Researcher: The target is a DUF1499 domain-containing protein from a Gemmatimonadota bacterium.

Target sequence: MGEVNPLVRGLTEKSSETSPGAEDPRLRGRTYTIPFDHVWETSLRVIRGRLRGWTVVIDNDRAGRIDALATSALRRLETEVVVRIGLDENGQTRVDVEATTRTDVRDYGRCRRLIGRFTKHLDKELNPRPDQILDPTTMPRLEQST

Starting minibinder: MTEEDKEFYETIKKYIEKNGPSMFYEIFKDLDAVFDIGPKKSSEKTEQIRNVLKKMESDGVIDVEEENKKDEEGYPYERPVKMFKIKKQ

Predicted starting complex, target first:
Amino acid sequence: MGEVNPLVRGLTEKSSETSPGAEDPRLRGRTYTIPFDHVWETSLRVIRGRLRGWTVVIDNDRAGRIDALATSALRRLETEVVVRIGLDENGQTRVDVEATTRTDVRDYGRCRRLIGRFTKHLDKELNPRPDQILDPTTMPRLEQST
Amino acid sequence: MTEEDKEFYETIKKYIEKNGPSMFYEIFKDLDAVFDIGPKKSSEKTEQIRNVLKKMESDGVIDVEEENKKDEEGYPYERPVKMFKIKKQ
Repeated sequence: MGEVNPLVRGLTEKSSETSPGAEDPRLRGRTYTIPFDHVWETSLRVIRGRLRGWTVVIDNDRAGRIDALATSALRRLETEVVVRIGLDENGQTRVDVEATTRTDVRDYGRCRRLIGRFTKHLDKELNPRPDQILDPTTMPRLEQST
Repeated sequence: MTEEDKEFYETIKKYIEKNGPSMFYEIFKDLDAVFDIGPKKSSEKTEQIRNVLKKMESDGVIDVEEENKKDEEGYPYERPVKMFKIKKQ
């Protein structure tokens, strides 16, 4: 029999975050050729209206940061989600997401799935053409001289 | 061109002349420091800045090249970076 309470054993916080080079496609984030204001307002609309169990806690457009809470209906799991929207090196709109489960249980890929759900809904709501989503992993060879 | 566009044009020209080839983000940060354009207006201003850069290229003042660059910590950027530089004659 399982003698150890999983809540006692699972005290380690679990999190996932995006980066352009991530092996998991759900964790690569997004770079759009769509203006910041449109991506920002659409992200809020997605969180408020398309994602069951999500609420906006704080939104700060000056910082390009949305703090949200995603709650599982069945298990009452709370996951903190931070969406960061800003400019990349070329002035395109970059979206990065971090998710951290508040409880002491293992997240079993919950953070990755939440990030993926947000990104999928954001893409759908923006309805971009293929050329409006830039490939974050394409890196031509650099010139070697100074 | 509006008067603000002309101010951006000259400010960008001076920046690139002084600092050499520059990324969009570096130009944006310089303009923000000079004109206090702020993140709330960044989409409107980024479009304006892009239009000014296109005008500068059309006028033969700058060239645009794509490069793989490294950040300040030495890590390569994940995508090619457009570099704006003064056109040599």

Modeller: All structures and outcomes here are computed predictions, not measurements, and real binding may differ.

Researcher: The first step is S43D. What does the binder's serine touch, and how does aspartate compare?

Modeller: Ser43, in helix 3, rests against target Pro35 and Asp37 and hydrogen-bonds to the backbone of Phe36 and Asp37. The mutation is predicted to be neutral, so the starting design remains the current lead. Asp43 keeps the Pro35 contact but loses those bonds and sits near the like-charged Asp37. The contacts don't explain this tolerance.

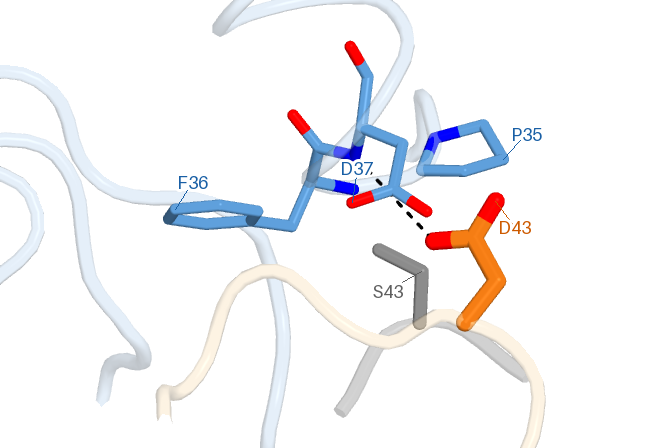
S43D beside target Pro35, Phe36 and Asp37, with the old side chain gray, the new one orange and target residues blue. In every panel, a dashed line is a polar contact in that particular model; a bond that most other predictions lack is treated as absent in the text.

Researcher: And F28M, in helix 2?

Modeller: Phe28 lies against target Leu87. Methionine scores below the current lead, and its placement is uncertain. A rigid ring may cover that leucine better than a flexible chain.

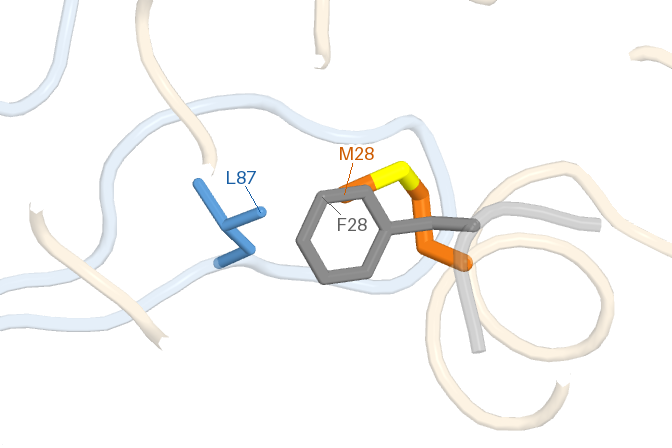
F28M beside target Leu87.

Researcher: What about R79W?

Modeller: This loop arginine touches target Leu134. Predicted binding is about unchanged. Tryptophan reaches target Leu134, Asp135 and Met139, and other binder residues pick up target Arg141 and Leu142, so a broader interface isn't automatically a better one.

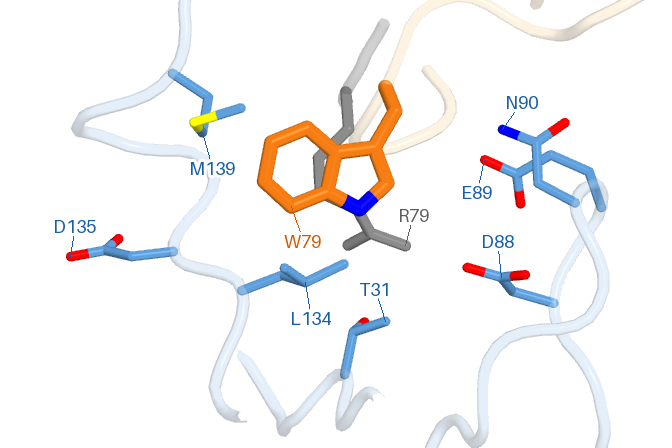
R79W near target Leu134, Asp135 and Met139.

Researcher: How does F24Q fare?

Modeller: Phe24, in helix 2, covers the target loop at Asn90 and Gly91. Glutamine is predicted to weaken binding. No reliable pose emerges, but a flat ring plausibly suits the backbone that glycine leaves accessible.

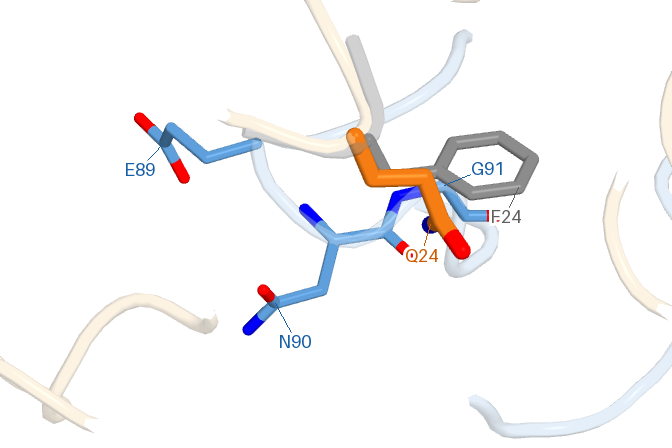
F24Q laid onto the earlier design's pose, beside target Glu89, Asn90 and Gly91.

Researcher: S43V changes the serine that bonds to the backbone of target Phe36 and Asp37. What happens?

Modeller: It is predicted to be deleterious, with no dependable placement. Since aspartate is tolerated, the trouble may be valine's branched, nonpolar side chain.

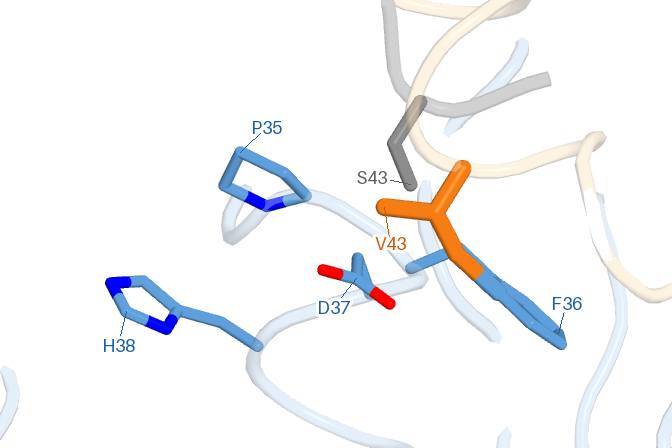
S43V near target Pro35, Phe36 and Asp37.

Researcher: And Y25G, in helix 2?

Modeller: Tyr25 contacts target Leu87 and Glu89, and its backbone hydrogen-bonds to that of Glu89. The variant is predicted to bind more weakly, and its pose is unclear. Glycine removes the side chain and probably loosens the backbone making that bond.

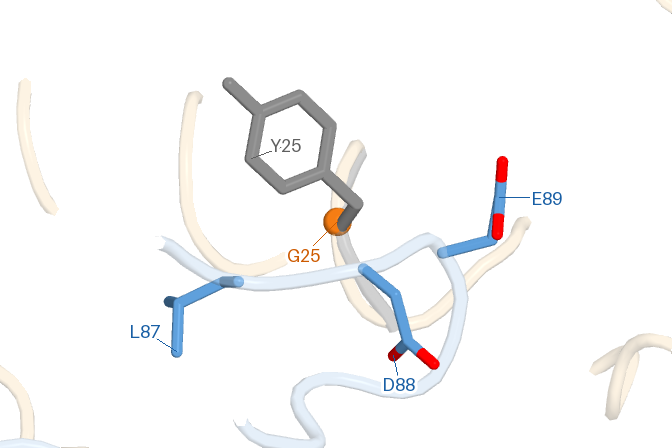
Y25G laid onto the earlier design's pose, beside target Leu87, Asp88 and Glu89.

Researcher: What does P39L do?

Modeller: Pro39, in helix 3, only grazes target Phe36 and Arg62. Leucine is predicted to strengthen binding, and this variant becomes the current lead. Leu39 settles against target Phe36 and Leu87, probably filling a hydrophobic patch. The binder shifts, gaining a backbone bond from its Phe24 to target Glu89 and losing its Ser43 bond to the backbone of target Asp37.

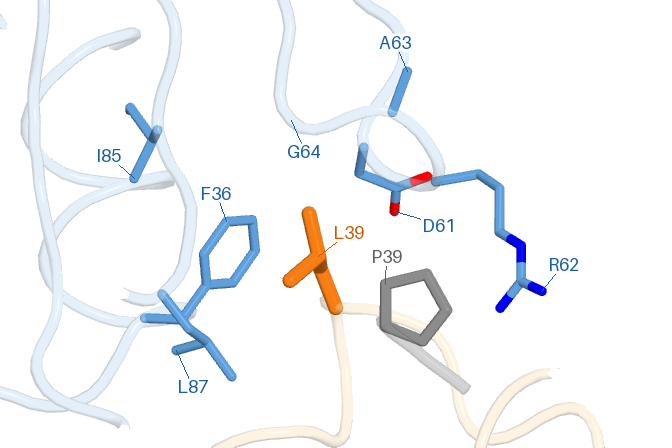
P39L among target Phe36, Arg62 and Leu87.

Researcher: And K40N, next door?

Modeller: Lys40 forms a salt bridge with target Asp61. Asparagine scores above the current lead and is carried forward with Leu39. It contacts target Asp61 and Arg62, bonding backbone to backbone with Asp61, as binder Leu39 now does with Arg62. Binder Ser43 regains its lost bond, and binder Tyr77 meets target Thr137. The shorter side chain may let the backbones approach more closely.

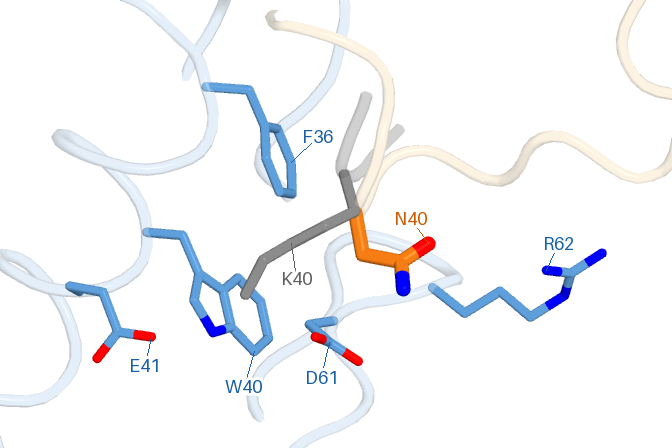
K40N beside target Asp61 and Arg62.

Researcher: What about S43F together with Y75K?

Modeller: Ser43 hydrogen-bonds to target Phe36 and Asp37, while the binder's loop residue Tyr75 has no lasting contact. The pair is predicted to be deleterious. Phe43 merely leans on target Pro35, and Lys75 stays unengaged. A bulky nonpolar group at 43 is the likelier cause, though this step doesn't separate the mutations.

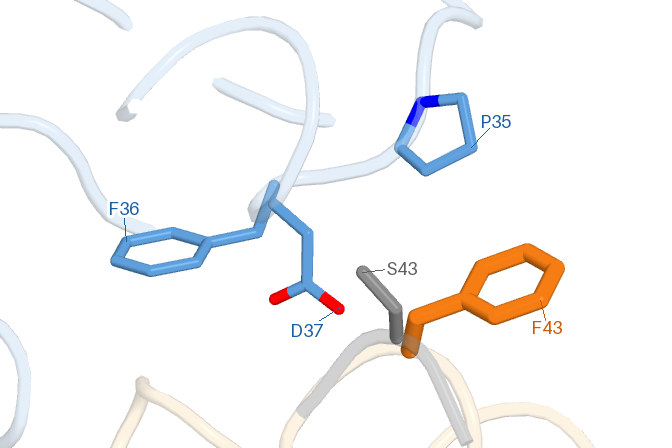
S43F beside target Pro35, Phe36 and Asp37.

Researcher: F24W changes the ring over target Asn90 and Gly91. How does it compare?

Modeller: It scores far below the current lead. Trp24 still covers both and reaches target Leu87, but the backbone bond to target Glu89 is gone. Taken with glutamine, this suggests a site suited to phenylalanine's particular size and shape.

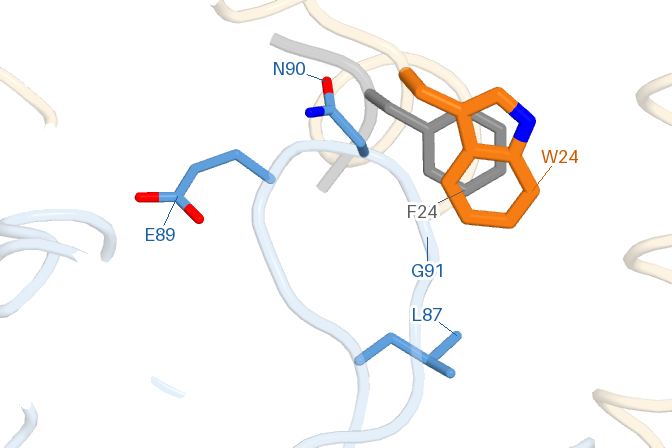
F24W near target Leu87, Glu89, Asn90 and Gly91.

Researcher: And Y25L, where tyrosine meets target Leu87 and Glu89?

Modeller: That is predicted to be neutral, so tyrosine stays. Leucine preserves those contacts and the backbone bond, and adds target Asp88. Given the glycine result, hydrophobic bulk seems to matter more than the ring or hydroxyl.

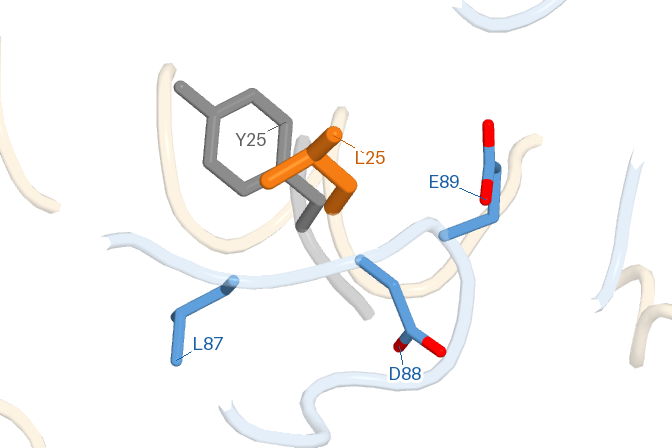
Y25L beside target Leu87, Asp88 and Glu89.

Researcher: What happens with R50M, in helix 3?

Modeller: Arg50 hydrogen-bonds to the backbone of target Asn90 and Gly91. The variant is predicted to bind more weakly. Methionine makes no stable contact, presumably because it cannot donate hydrogen bonds to backbone carbonyls.

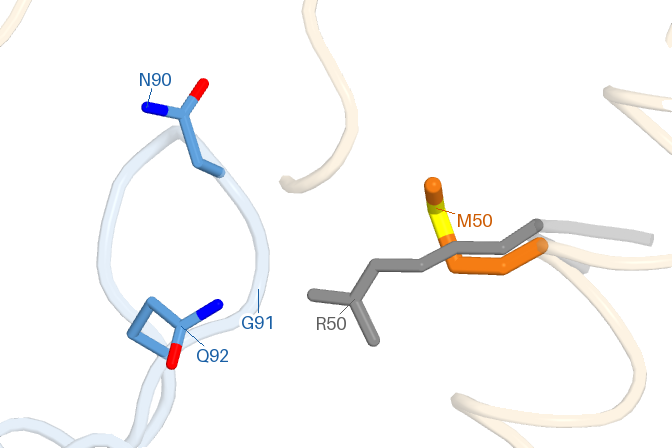
R50M near target Asn90, Gly91 and Gln92.

Researcher: And R79Y with P80V, both in a binder loop?

Modeller: In the current lead, Arg79 forms a salt bridge with target Asp88, touches Leu134 and Thr137, and bonds to the Asp135 backbone. Binder Pro80 bonds through its backbone to target Asn90. The pair scores about level and isn't kept. The pose shifts, with Tyr79 hydrogen-bonding to target Asp88 and touching Met139, while Val80 keeps the backbone bond and meets target Arg141. Gains may offset losses.

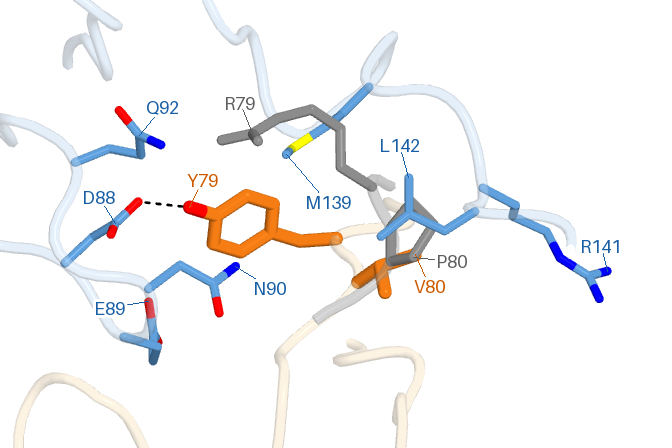
R79Y and P80V near target Asp88, Asn90, Met139 and Arg141.

Researcher: What about R79K, at that same partner of target Asp88?

Modeller: It is predicted to weaken binding greatly. Lysine retains the salt bridge and target Leu134 but loses Asp135 and Thr137, and binder Tyr77 and Glu78 lose contacts too. Charge alone appears insufficient. Arginine, tryptophan and tyrosine all offer a broad, flat group, which may be what counts.

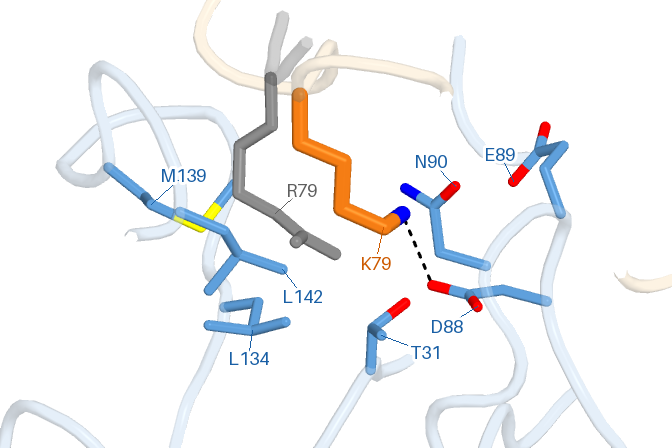
R79K near target Asp88 and Leu134.

Researcher: How do D36V and N40I fare together?

Modeller: The binder's loop residue Asp36 forms a salt bridge with target Arg62, and its Asn40 sits against target Asp61 and Arg62. The pair is predicted to be strongly deleterious. Val36 disengages, Ile40 touches target Asp37 and Asp61 without the backbone bond, and binder Ser43 loses its bonds to the target backbone. This polar network seems disrupted, though either mutation could be responsible.

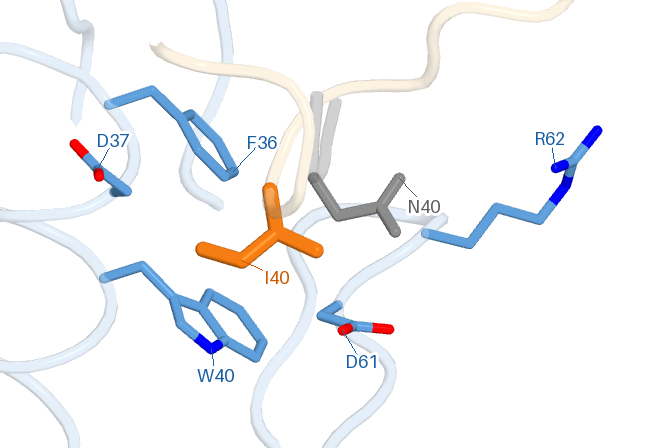
N40I near target Asp37, Asp61 and Arg62.

Researcher: And N40Y alone, at the contact with target Asp61 and Arg62?

Modeller: It scores far below the current lead and cannot be placed reliably. A large ring may prevent the close backbone approach that asparagine allows.

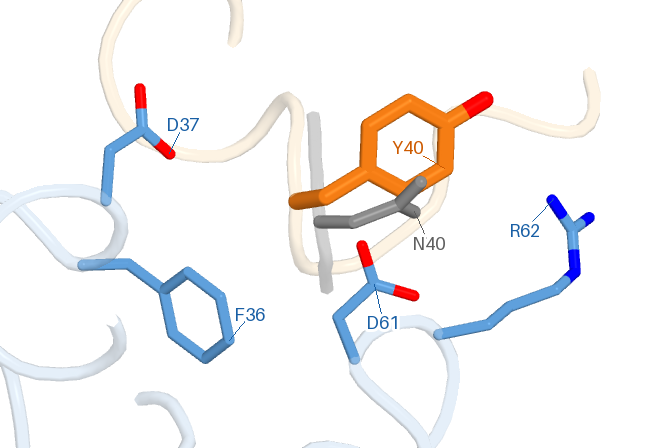
N40Y near target Asp61 and Arg62.

Researcher: R50E replaces the arginine bonded to target Asn90 and Gly91. What follows?

Modeller: Glutamate is predicted to weaken binding. It finds no steady partner, and binder Tyr77 and Arg79 lose touch with target Thr137. Like methionine, it lacks the donor groups this target loop apparently favors.

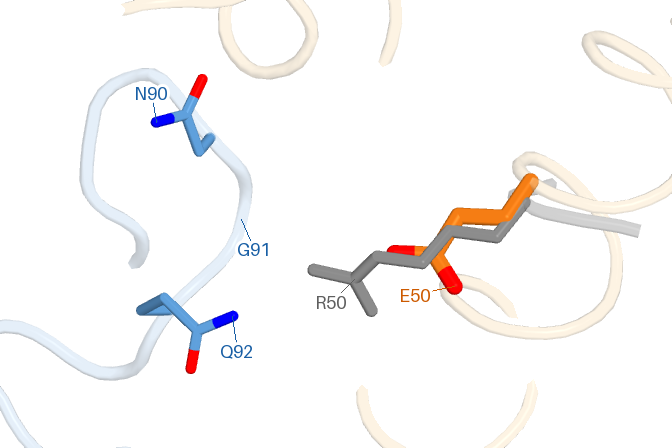
R50E near target Asn90, Gly91 and Gln92.

Researcher: What about D36Q with Y75R?

Modeller: Asp36 pairs with target Arg62, while binder Tyr75 has no regular partner. The combination is predicted to be neutral and isn't adopted. Gln36 hydrogen-bonds to Arg62, and Arg75 just brushes target Pro140. Hydrogen bonding may stand in for the salt bridge.

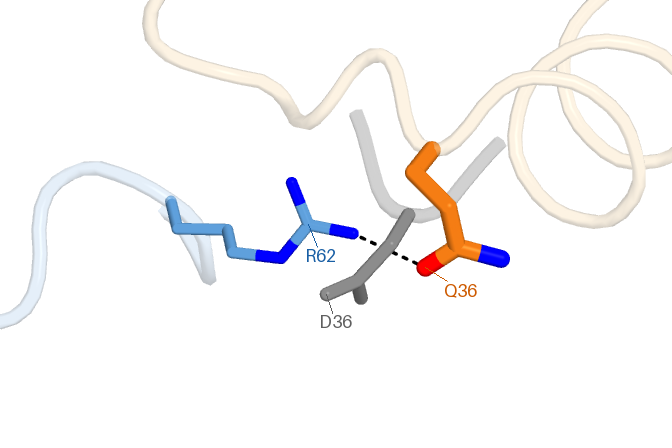
D36Q beside target Arg62.

Researcher: And M23S with E78Y?

Modeller: Both sit in binder loops, Met23 against target Glu89, and Glu78 against the like-charged target Asp135. The variant is predicted to bind more tightly and becomes the current lead. Ser23 hydrogen-bonds to Glu89, and Tyr78 rests on target Pro136. The new bond, the ring contact and relief of repulsion could each help, but neither mutation is tested alone.

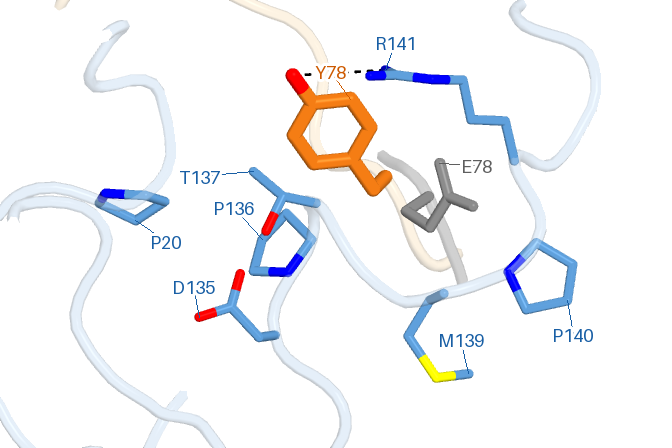
E78Y near target Asp135 and Pro136.

Researcher: Which design is best overall?

Modeller: The one carrying M23S, P39L, K40N and E78Y. It scores far above the start, and its interface is predicted with confidence.

Final sequence: MTEEDKEFYETIKKYIEKNGPSSFYEIFKDLDAVFDIGLNKSSEKTEQIRNVLKKMESDGVIDVEEENKKDEEGYPYYRPVKMFKIKKQ

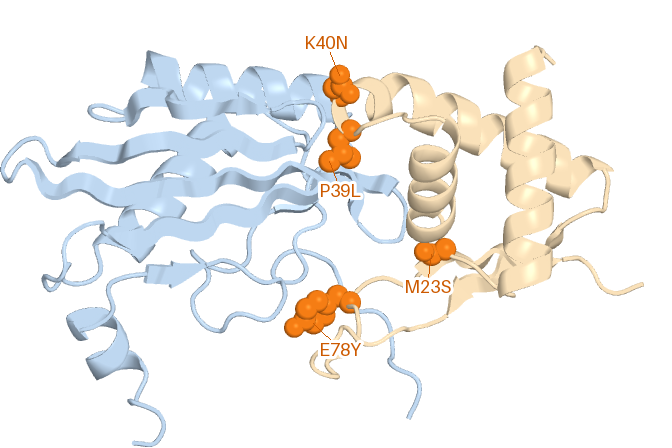
The final complex, with the target pale blue, the binder pale orange and side chains that differ from the start as orange spheres.

Researcher: So what does this target want from a binder?

Modeller: Around target Leu87 to Gly91, the predictions favor phenylalanine at binder positions 24 and 28, a substantial hydrophobic side chain at 25, and arginine at 50 to bond with the target backbone. Near target Phe36, Asp37, Asp61 and Arg62, they favor leucine at binder position 39, compact asparagine at 40, a small polar residue at 43, and probably a hydrogen-bond acceptor at 36. Binder position 79 suits arginine or an aromatic ring, and Ser23 and Tyr78 are favored as a pair.

In the binder, the predictions argue against glutamine or tryptophan at 24, glycine at 25, methionine at 28, bulky or branched hydrophobic residues at 40 and 43, removing the donors at 50, and treating lysine as equivalent to arginine at 79.